Client: The target is a toxin from a Gammaproteobacteria bacterium: MKGDGGGDQGDGKGESRSVKWRITVPARRDLAGIWPYTQLRWNAGQADRYLDLLTARIVWLAGNKNLWIVRDDIRDGLFCYGEGRHRIFFTETSGVLTVVRVLHERMDIKRYVK

The starting nanobody, numbered sequentially, is: QVQLVESGGGSVQAGGSLRLSCAASGQTLGLRVMGWFRQAPGKEREGVAALSTKGGNTYYADSVKGRFTVSLDNAKNTVYLQMNSLKPEDTALYYCAATLVPVVDNPRAENIFYWGQGTQVTVSA

Computed backbone of the complex, before any changes:
């Protein structure tokens, strides 16, 4: 059963979508840590672009349910999608996409996603 | 790891002006939207004004358009809310807000990453 959680609409100009999404505190921490790591490895401009890519992917996923990759092998109800060097882990309840983690592809996923 | 500290709240008579400031510290370079929410007694927190740190886009709630102006001093990592022509219905606790999510239009509280502690604005008739 899908709930009626609050969220944001997609950001496409000239379009209106009732797609809701949210980012949990752990996932916000993941995203916040990626920016300075990318800045130190490359530069601030690339860090901005990479964070834009990751956040745009989250918004895009909320409108593209048919492309979600099931990861019930890790946790019941878990989905993922890869972007760049990271994987976005999320769940869905009542039409609200909830991002639970954004982890580097080399991290041991079962260790950090419960 | 961003801290937001508001100042500039207070009491003013209707028709008056106040300027709120919010100093951001910590890992501020990745912030993409900064702005202001408010919460009046018995009401839900609502977005008041916001701006993009990178593109100059702004948002204003319909109730404050033409009276409030949001601005950013990137050198000081400080966002301001200039509030003119204040009305008793503007009385609320005002919160500074910031997020890495680059969506400025109609910001939603559940996508805000960082909140200040709030500063009270009271407008007497």
């Amino acid at each position: 059963m899908k709930g009626d959680g609050g969220g944001d609409q997609g950001d496409g100009k000239g379009e209106s979508r009732s797609v809701k999404w949210r980012i949990t505190v752990p996932a916000r921490r993941d995203l916040a840590g990626i920016w300075p790591y990318t800045q130190l490895r490359w530069n601030a401009g690339q860090a901005d672009r990479y964070l834009d890519l990751l956040t745009a992917r989250i918004v895009w996923l909320a409108g593209n349910k048919n492309l979600w990759i099931v990861r019930d092998d890790i946790r019941d109800g878990l989905f993922c999608y890869g972007e760049g060097r990271h994987r976005i882990f999320f769940t869905e309840t009542s039409g609200v996409l909830t991002v639970v983690r954004v982890l580097h592809e080399r991290m041991d996923i079962k260790r950090y996603v419960k | 790891q961003v801290q937001l500290v508001e100042s500039g709240g207070g009491s003013v008579q209707a028709g008056g002006s106040l300027r709120l400031s919010c100093a951001a510290s910590g890992q501020t370079l990745g912030l993409r939207v900064m702005g202001w929410f408010r919460q009046a007694p018995g009401k839900e927190r609502e977005g008041v004004a916001a701006l993009s740190t990178k593109g100059g886009n702004t948002y204003y709630a319909d109730s404050v358009k033409g009276r409030f102006t949001v601005s950013l001093d990137n050198a000081k990592n400080t966002v301001y809310l200039q509030m003119n022509s204040l009305k008793p219905e503007d009385t609320a606790l005002y919160y500074c807000a910031a997020t890495l999510v680059p969506v400025v239009d109609n910001p939603r509280a559940e996508n805000i990453f960082y909140w200040g502690q709030g500063t009270q604005v009271t407008v007497s008739a």

Consultant: All structures and binding changes here come from computer prediction, not from experiments.

Client: What does Q27Y with F113Y do? The binder's Q27, in CDR1, rests on the target's P36, and F113, in CDR3, lies against the target's I23, R28 and L31.

Consultant: This mutant comes out behind in the prediction, with no reliable placement on the target. The hydroxyl of Y113 may suit that largely greasy patch poorly, but Y27 could also be responsible.

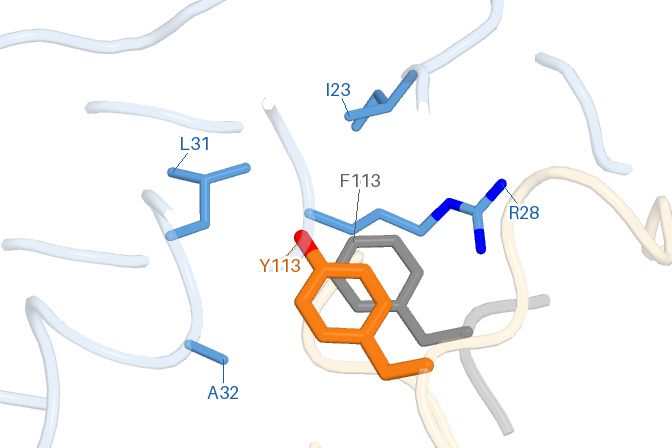
F113Y beside the target's I23, R28, L31 and A32, with the old side chain gray, the new one orange and target residues blue. Here and below, any dashes link polar atoms that lie close in one sampled model; the text follows the consensus of the predictions, so the two can differ.

Client: And L29I with V103R? L29, in CDR1, leans on the target's W35, while V103, in CDR3, has no consistent partner.

Consultant: Predicted affinity is lower. The binder shifts, I29 still meets W35, and R103 reaches the target's W21 and V59. Burying a charge against those hydrophobic residues may be costly, though neither change appears alone.

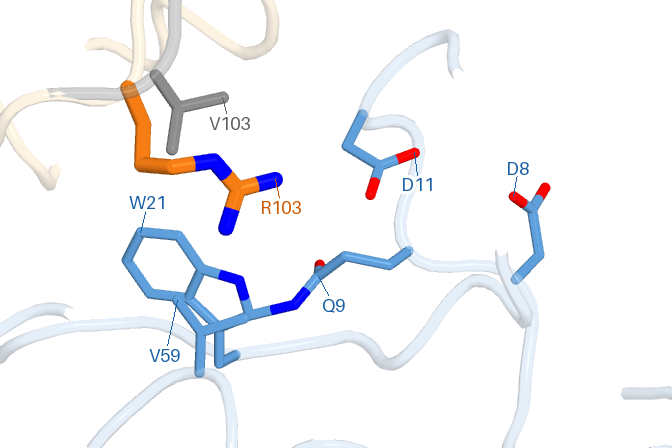
V103R with the target's D8, Q9, D11, W21 and V59.

Client: How about L100W with F113V? The CDR3 residue L100 sits against the target's L31 and A32, and F113 shares L31.

Consultant: The pair is predicted to weaken binding greatly, and no dependable complex emerges. Tryptophan may crowd the target's helix, while valine may leave a gap where the ring was.

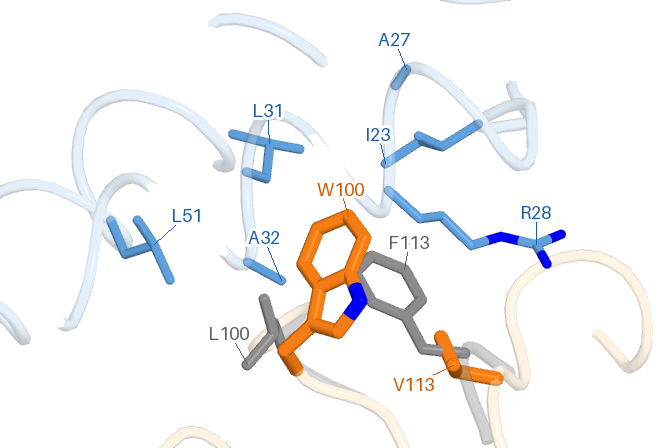
L100W and F113V among the target's I23, A27, R28, L31, A32 and L51.

Client: What about R108K with F113I? R108, in CDR3, touches the target's G7, and F113 covers I23, R28 and L31.

Consultant: That mutant comes out far behind in the prediction, and its position is uncertain. Isoleucine is hydrophobic too, but its branched shape may be a poor substitute for a flat ring.

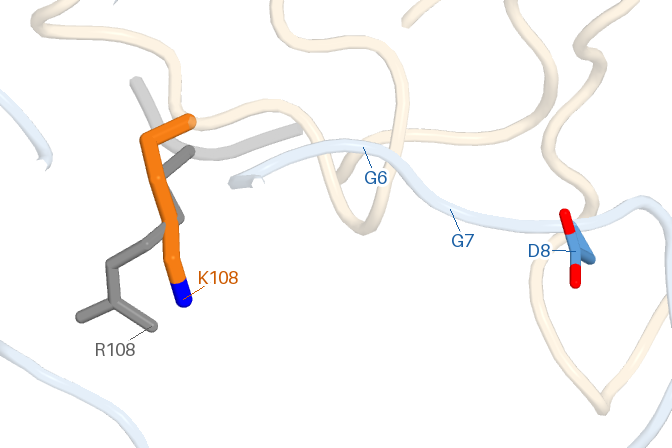
R108K near the target's G6, G7 and D8.

Client: And R108K alone, replacing just the arginine against G7?

Consultant: Predicted affinity is about the same, so the starting design remains the incumbent. K108 has no lasting contact, and a shift brings L100 onto the target's L51. The G7 contact seems dispensable, which points to F113I as the main problem in the previous mutant.

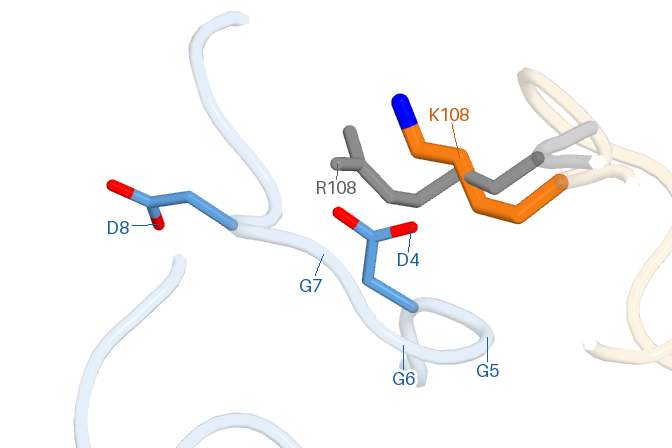
R108K alongside the target's stretch from D4 to D8.

Client: What happens with R32Y and F113Q? The binder's R32, in CDR1, forms a salt bridge with the target's D52, and F113 sits on its I23, R28 and L31 patch.

Consultant: Predicted affinity is far lower, with no trustworthy binding arrangement. Tyrosine lacks the charge that complements D52, and glutamine brings a polar group to a hydrophobic site. Either could account for it.

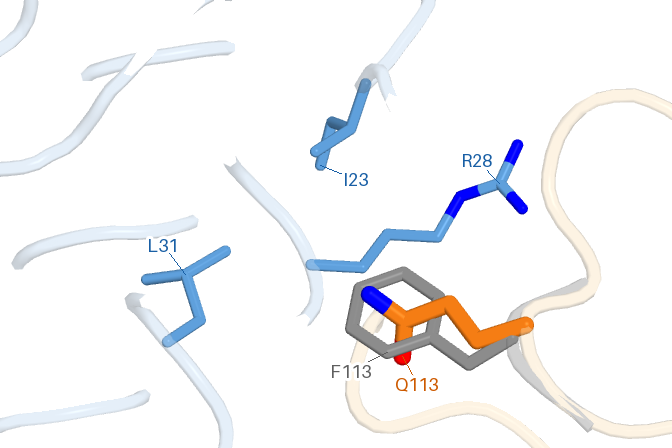
F113Q laid onto the incumbent's pose, with the target's I23, R28 and L31.

Client: How does V101I with R108N fare? V101, in CDR3, contacts the target's W21, and R108 contacts G7.

Consultant: It comes out ahead in the prediction and becomes the incumbent. I101 reaches both W21 and I23, while N108 only grazes the target's G5, G6, W21 and R22. As the binder shifts, its E110 gains a salt bridge with R22, and L100 moves from the target's A32 toward W35. The extra carbon may fill space along the target's strand, and removing arginine may ease the approach to R22, but their contributions can't be separated.

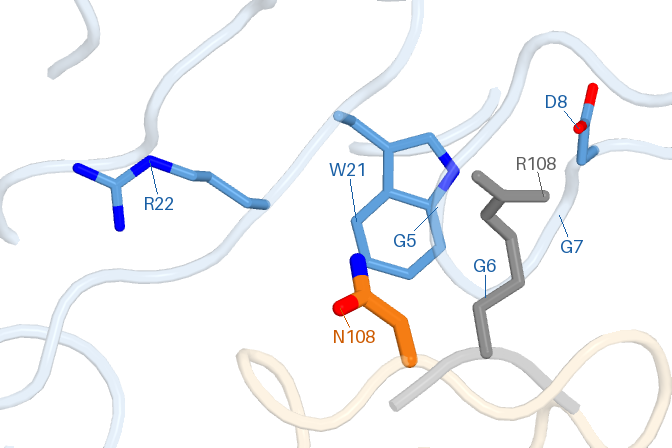
R108N with the target's G5 to D8, W21 and R22.

Client: On that background, what does K54R do? K54, in CDR2, forms a salt bridge with the target's D48.

Consultant: It is predicted to strengthen binding, so it is carried forward. R54 keeps the bridge, and the binder's R32 now pairs with D48 too, although Q27 leaves P36. Arginine's broad charged group offers more hydrogen-bonding options than lysine's, which plausibly suits this acidic face.

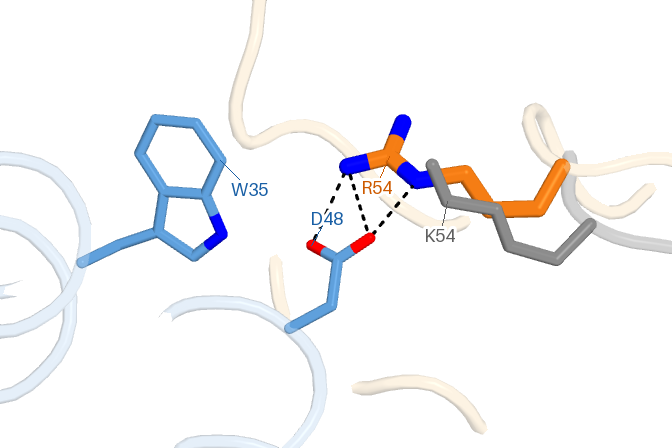
K54R beside the target's W35 and D48.

Client: And L100N with Y114R? In the incumbent, L100 lies against the target's A32 and W35, while Y114, in CDR3, just brushes A32.

Consultant: Predicted affinity is lower. N100 scarcely reaches A32, and R114 finds no regular partner. The binder's N111 also loses its packing on W21, and F113 loses L31. A small polar residue probably can't replace leucine on this surface, though Y114R may contribute.

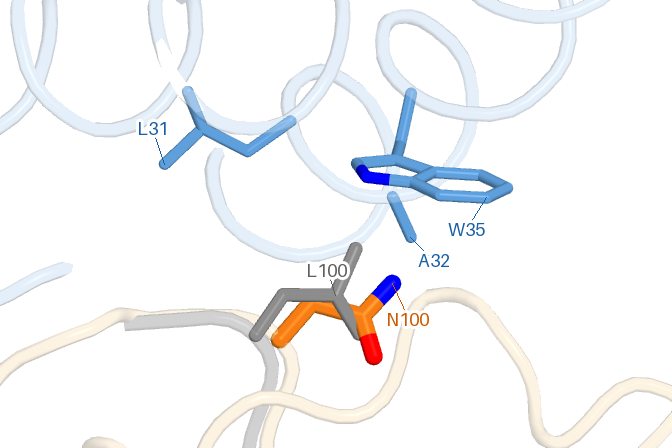
L100N facing the target's L31, A32 and W35.

Client: What about L29G with N106D? L29 rests on the target's W35, and N106, in CDR3, skims its G6.

Consultant: This mutant comes out ahead in the prediction and is the new incumbent. G29 only grazes the target's W35 and D48, and D106 has no stable contact, so the new residues' own contacts don't explain it. The binder resettles, however: R54 pairs with D52, Q27 returns to P36, and L100 trades W35 for L31, while R32 loses its packing and backbone hydrogen bond with D48. Glycine's small size may permit that arrangement, but N106D could matter too.

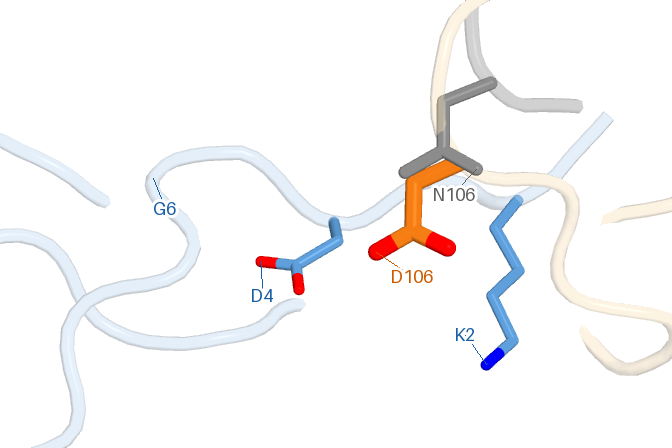
N106D near the target's K2, D4 and G6.

Client: What does A97V do? A97 is at the base of CDR3, without a consistent target contact.

Consultant: It is predicted to weaken binding sharply, leaving no credible placement. Target contacts don't account for this. A branched side chain might disturb the nanobody's own packing beneath the loop.

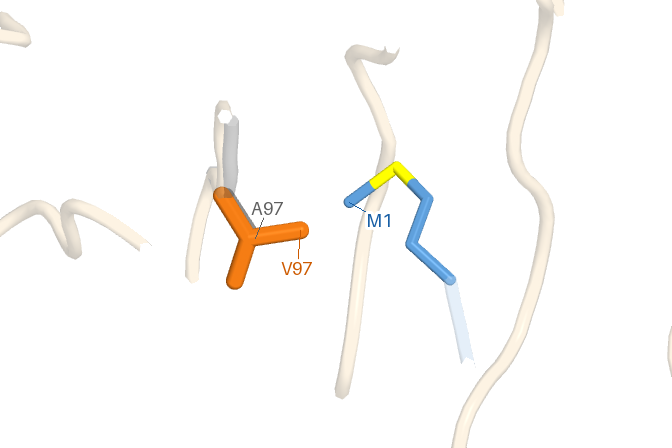
A97V laid onto the incumbent's pose, with the target's M1.

Client: And R32Q with F113L? The binder's R32 now bridges the target's D48 and D52, and F113 lies on R28 and L31.

Consultant: The mutant falls far behind in the prediction, and the complex is poorly defined. Glutamine can donate hydrogen bonds but cannot form salt bridges, and leucine offers less surface than phenylalanine. Both losses may matter.

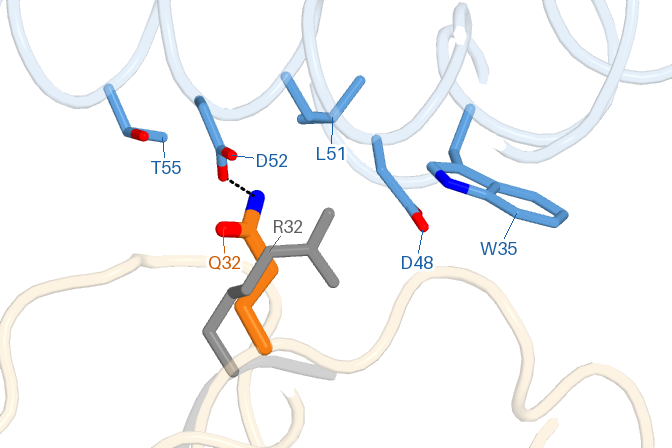
R32Q with the target's W35, D48, L51, D52 and T55.

Client: Suppose F113L comes with N111G instead? N111, in CDR3, hydrogen-bonds to the backbone of the target's W21 and I23 and nestles against W21 and R22. F113 has R28 and L31.

Consultant: Predicted affinity is much lower. G111 just brushes the target's R28, and L113 keeps R28 but loses L31. The binder moves, separating R54 from D52 and L100 from L31 and L51. Glycine has no amide side chain to grip the strand, so this pair probably loosens two anchors at once.

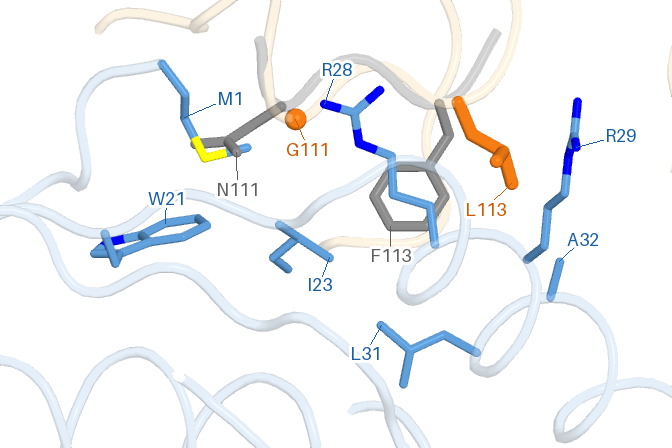
F113L and N111G with the target's W21, I23, R28, R29, L31 and A32.

Client: How about A98D? A98 also sits at the base of CDR3 with no regular target partner.

Consultant: It comes out far behind in the prediction, with no convincing docked position. Again, contacts offer no explanation. A charge in a probably enclosed spot could distort the loop.

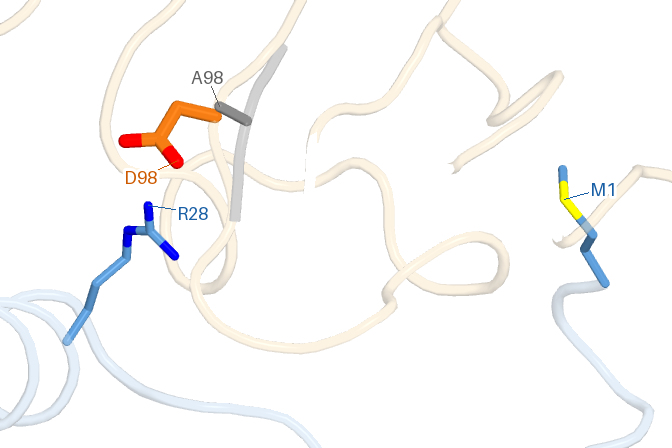
A98D with the target's M1 and R28.

Client: What about G29I with G35R, both in CDR1? G29 lightly touches the target's W35 and D48, and the binder's G35 has no steady partner.

Consultant: Together they are predicted to weaken binding. I29 settles on W35, while R35 finds no lasting contact. The binder shifts: R32 gains packing on D48, L100 on W35 and P102 on the target's T55, but R54 loses D52 and L100 loses L31 and L51. That partly undoes the earlier rearrangement, suggesting bulk at position 29 favors a different seating. R35 might also crowd the nanobody itself.

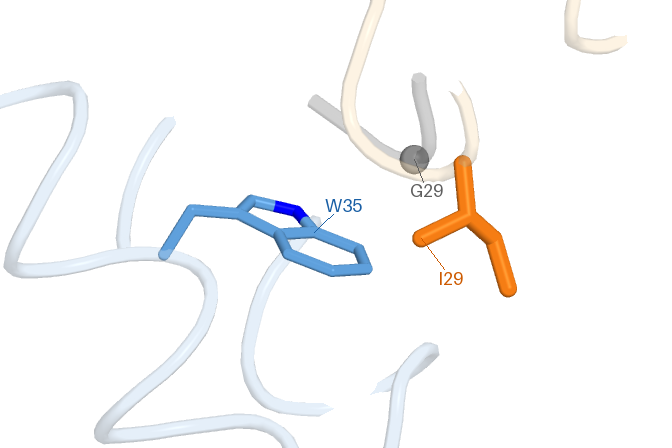
G29I against the target's W35.

Client: And R54L with F113L? R54 pairs with the target's D52, and F113 contacts R28 and L31.

Consultant: Predicted affinity is far lower, and the binder can't be placed with any certainty. Leucine cannot answer the charge of D52, and the ring at 113 is gone as well, so the cause may be shared.

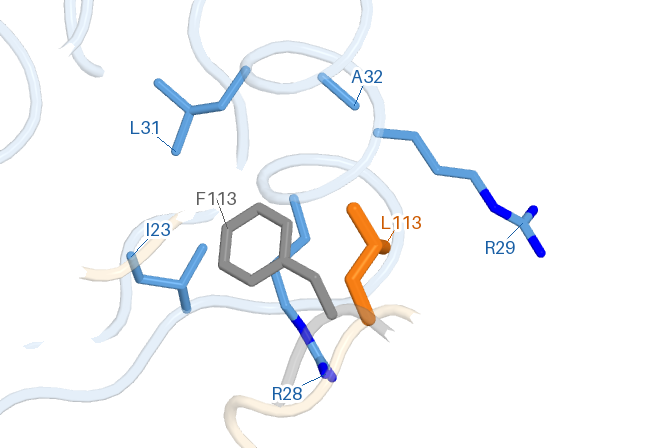
F113L among the target's I23, R28, R29, L31 and A32.

Client: Which design is best overall?

Consultant: The incumbent carrying L29G, K54R, V101I, N106D and R108N. It comes out far ahead of the start in the prediction, with a confidently modelled interface: QVQLVESGGGSVQAGGSLRLSCAASGQTGGLRVMGWFRQAPGKEREGVAALSTRGGNTYYADSVKGRFTVSLDNAKNTVYLQMNSLKPEDTALYYCAATLIPVVDDPNAENIFYWGQGTQVTVSA

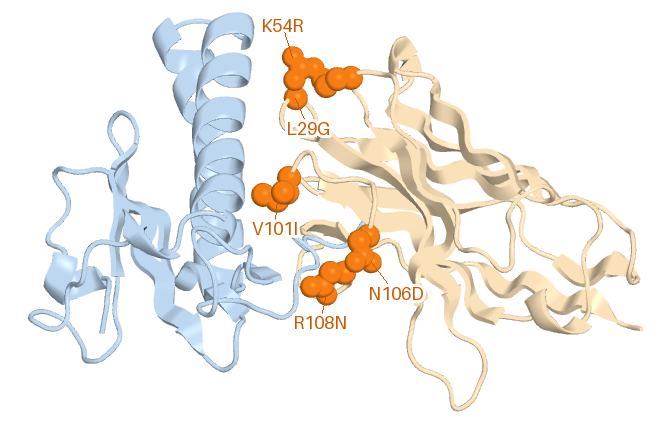
The final complex, with the target pale blue, the binder pale orange and side chains that differ from the start as orange spheres.

Client: So what does this target want from a binder?

Consultant: The predictions favor arginines at binder positions 32 and 54, facing the target's acidic D48 and D52. They also favor a hydrophobic CDR3 surface: L100 on the target's L31, A32 and L51, I101 on W21, I23 and T55, V103 on W21, and F113 on R28 and L31. Every mutant replacing F113 comes out behind in the prediction, even with tyrosine or leucine, although each carries a second change.

Polar contacts complete the modelled interface. The binder's N111 hydrogen-bonds to the target's strand backbone, E110 pairs with R22, and the backbones of E110 and I112 bond to R28. Glycine at 29, aspartate at 106 and asparagine at 108 belong to favored pairs, so their individual value is uncertain.

The predictions argue against removing the positive charges at 32 and 54, putting polar or oversized residues at 100, or stripping the amide from 111. They also favor keeping alanine at 97 and 98, where valine and aspartate, respectively, greatly lower predicted affinity even though neither alanine holds a steady contact with the target.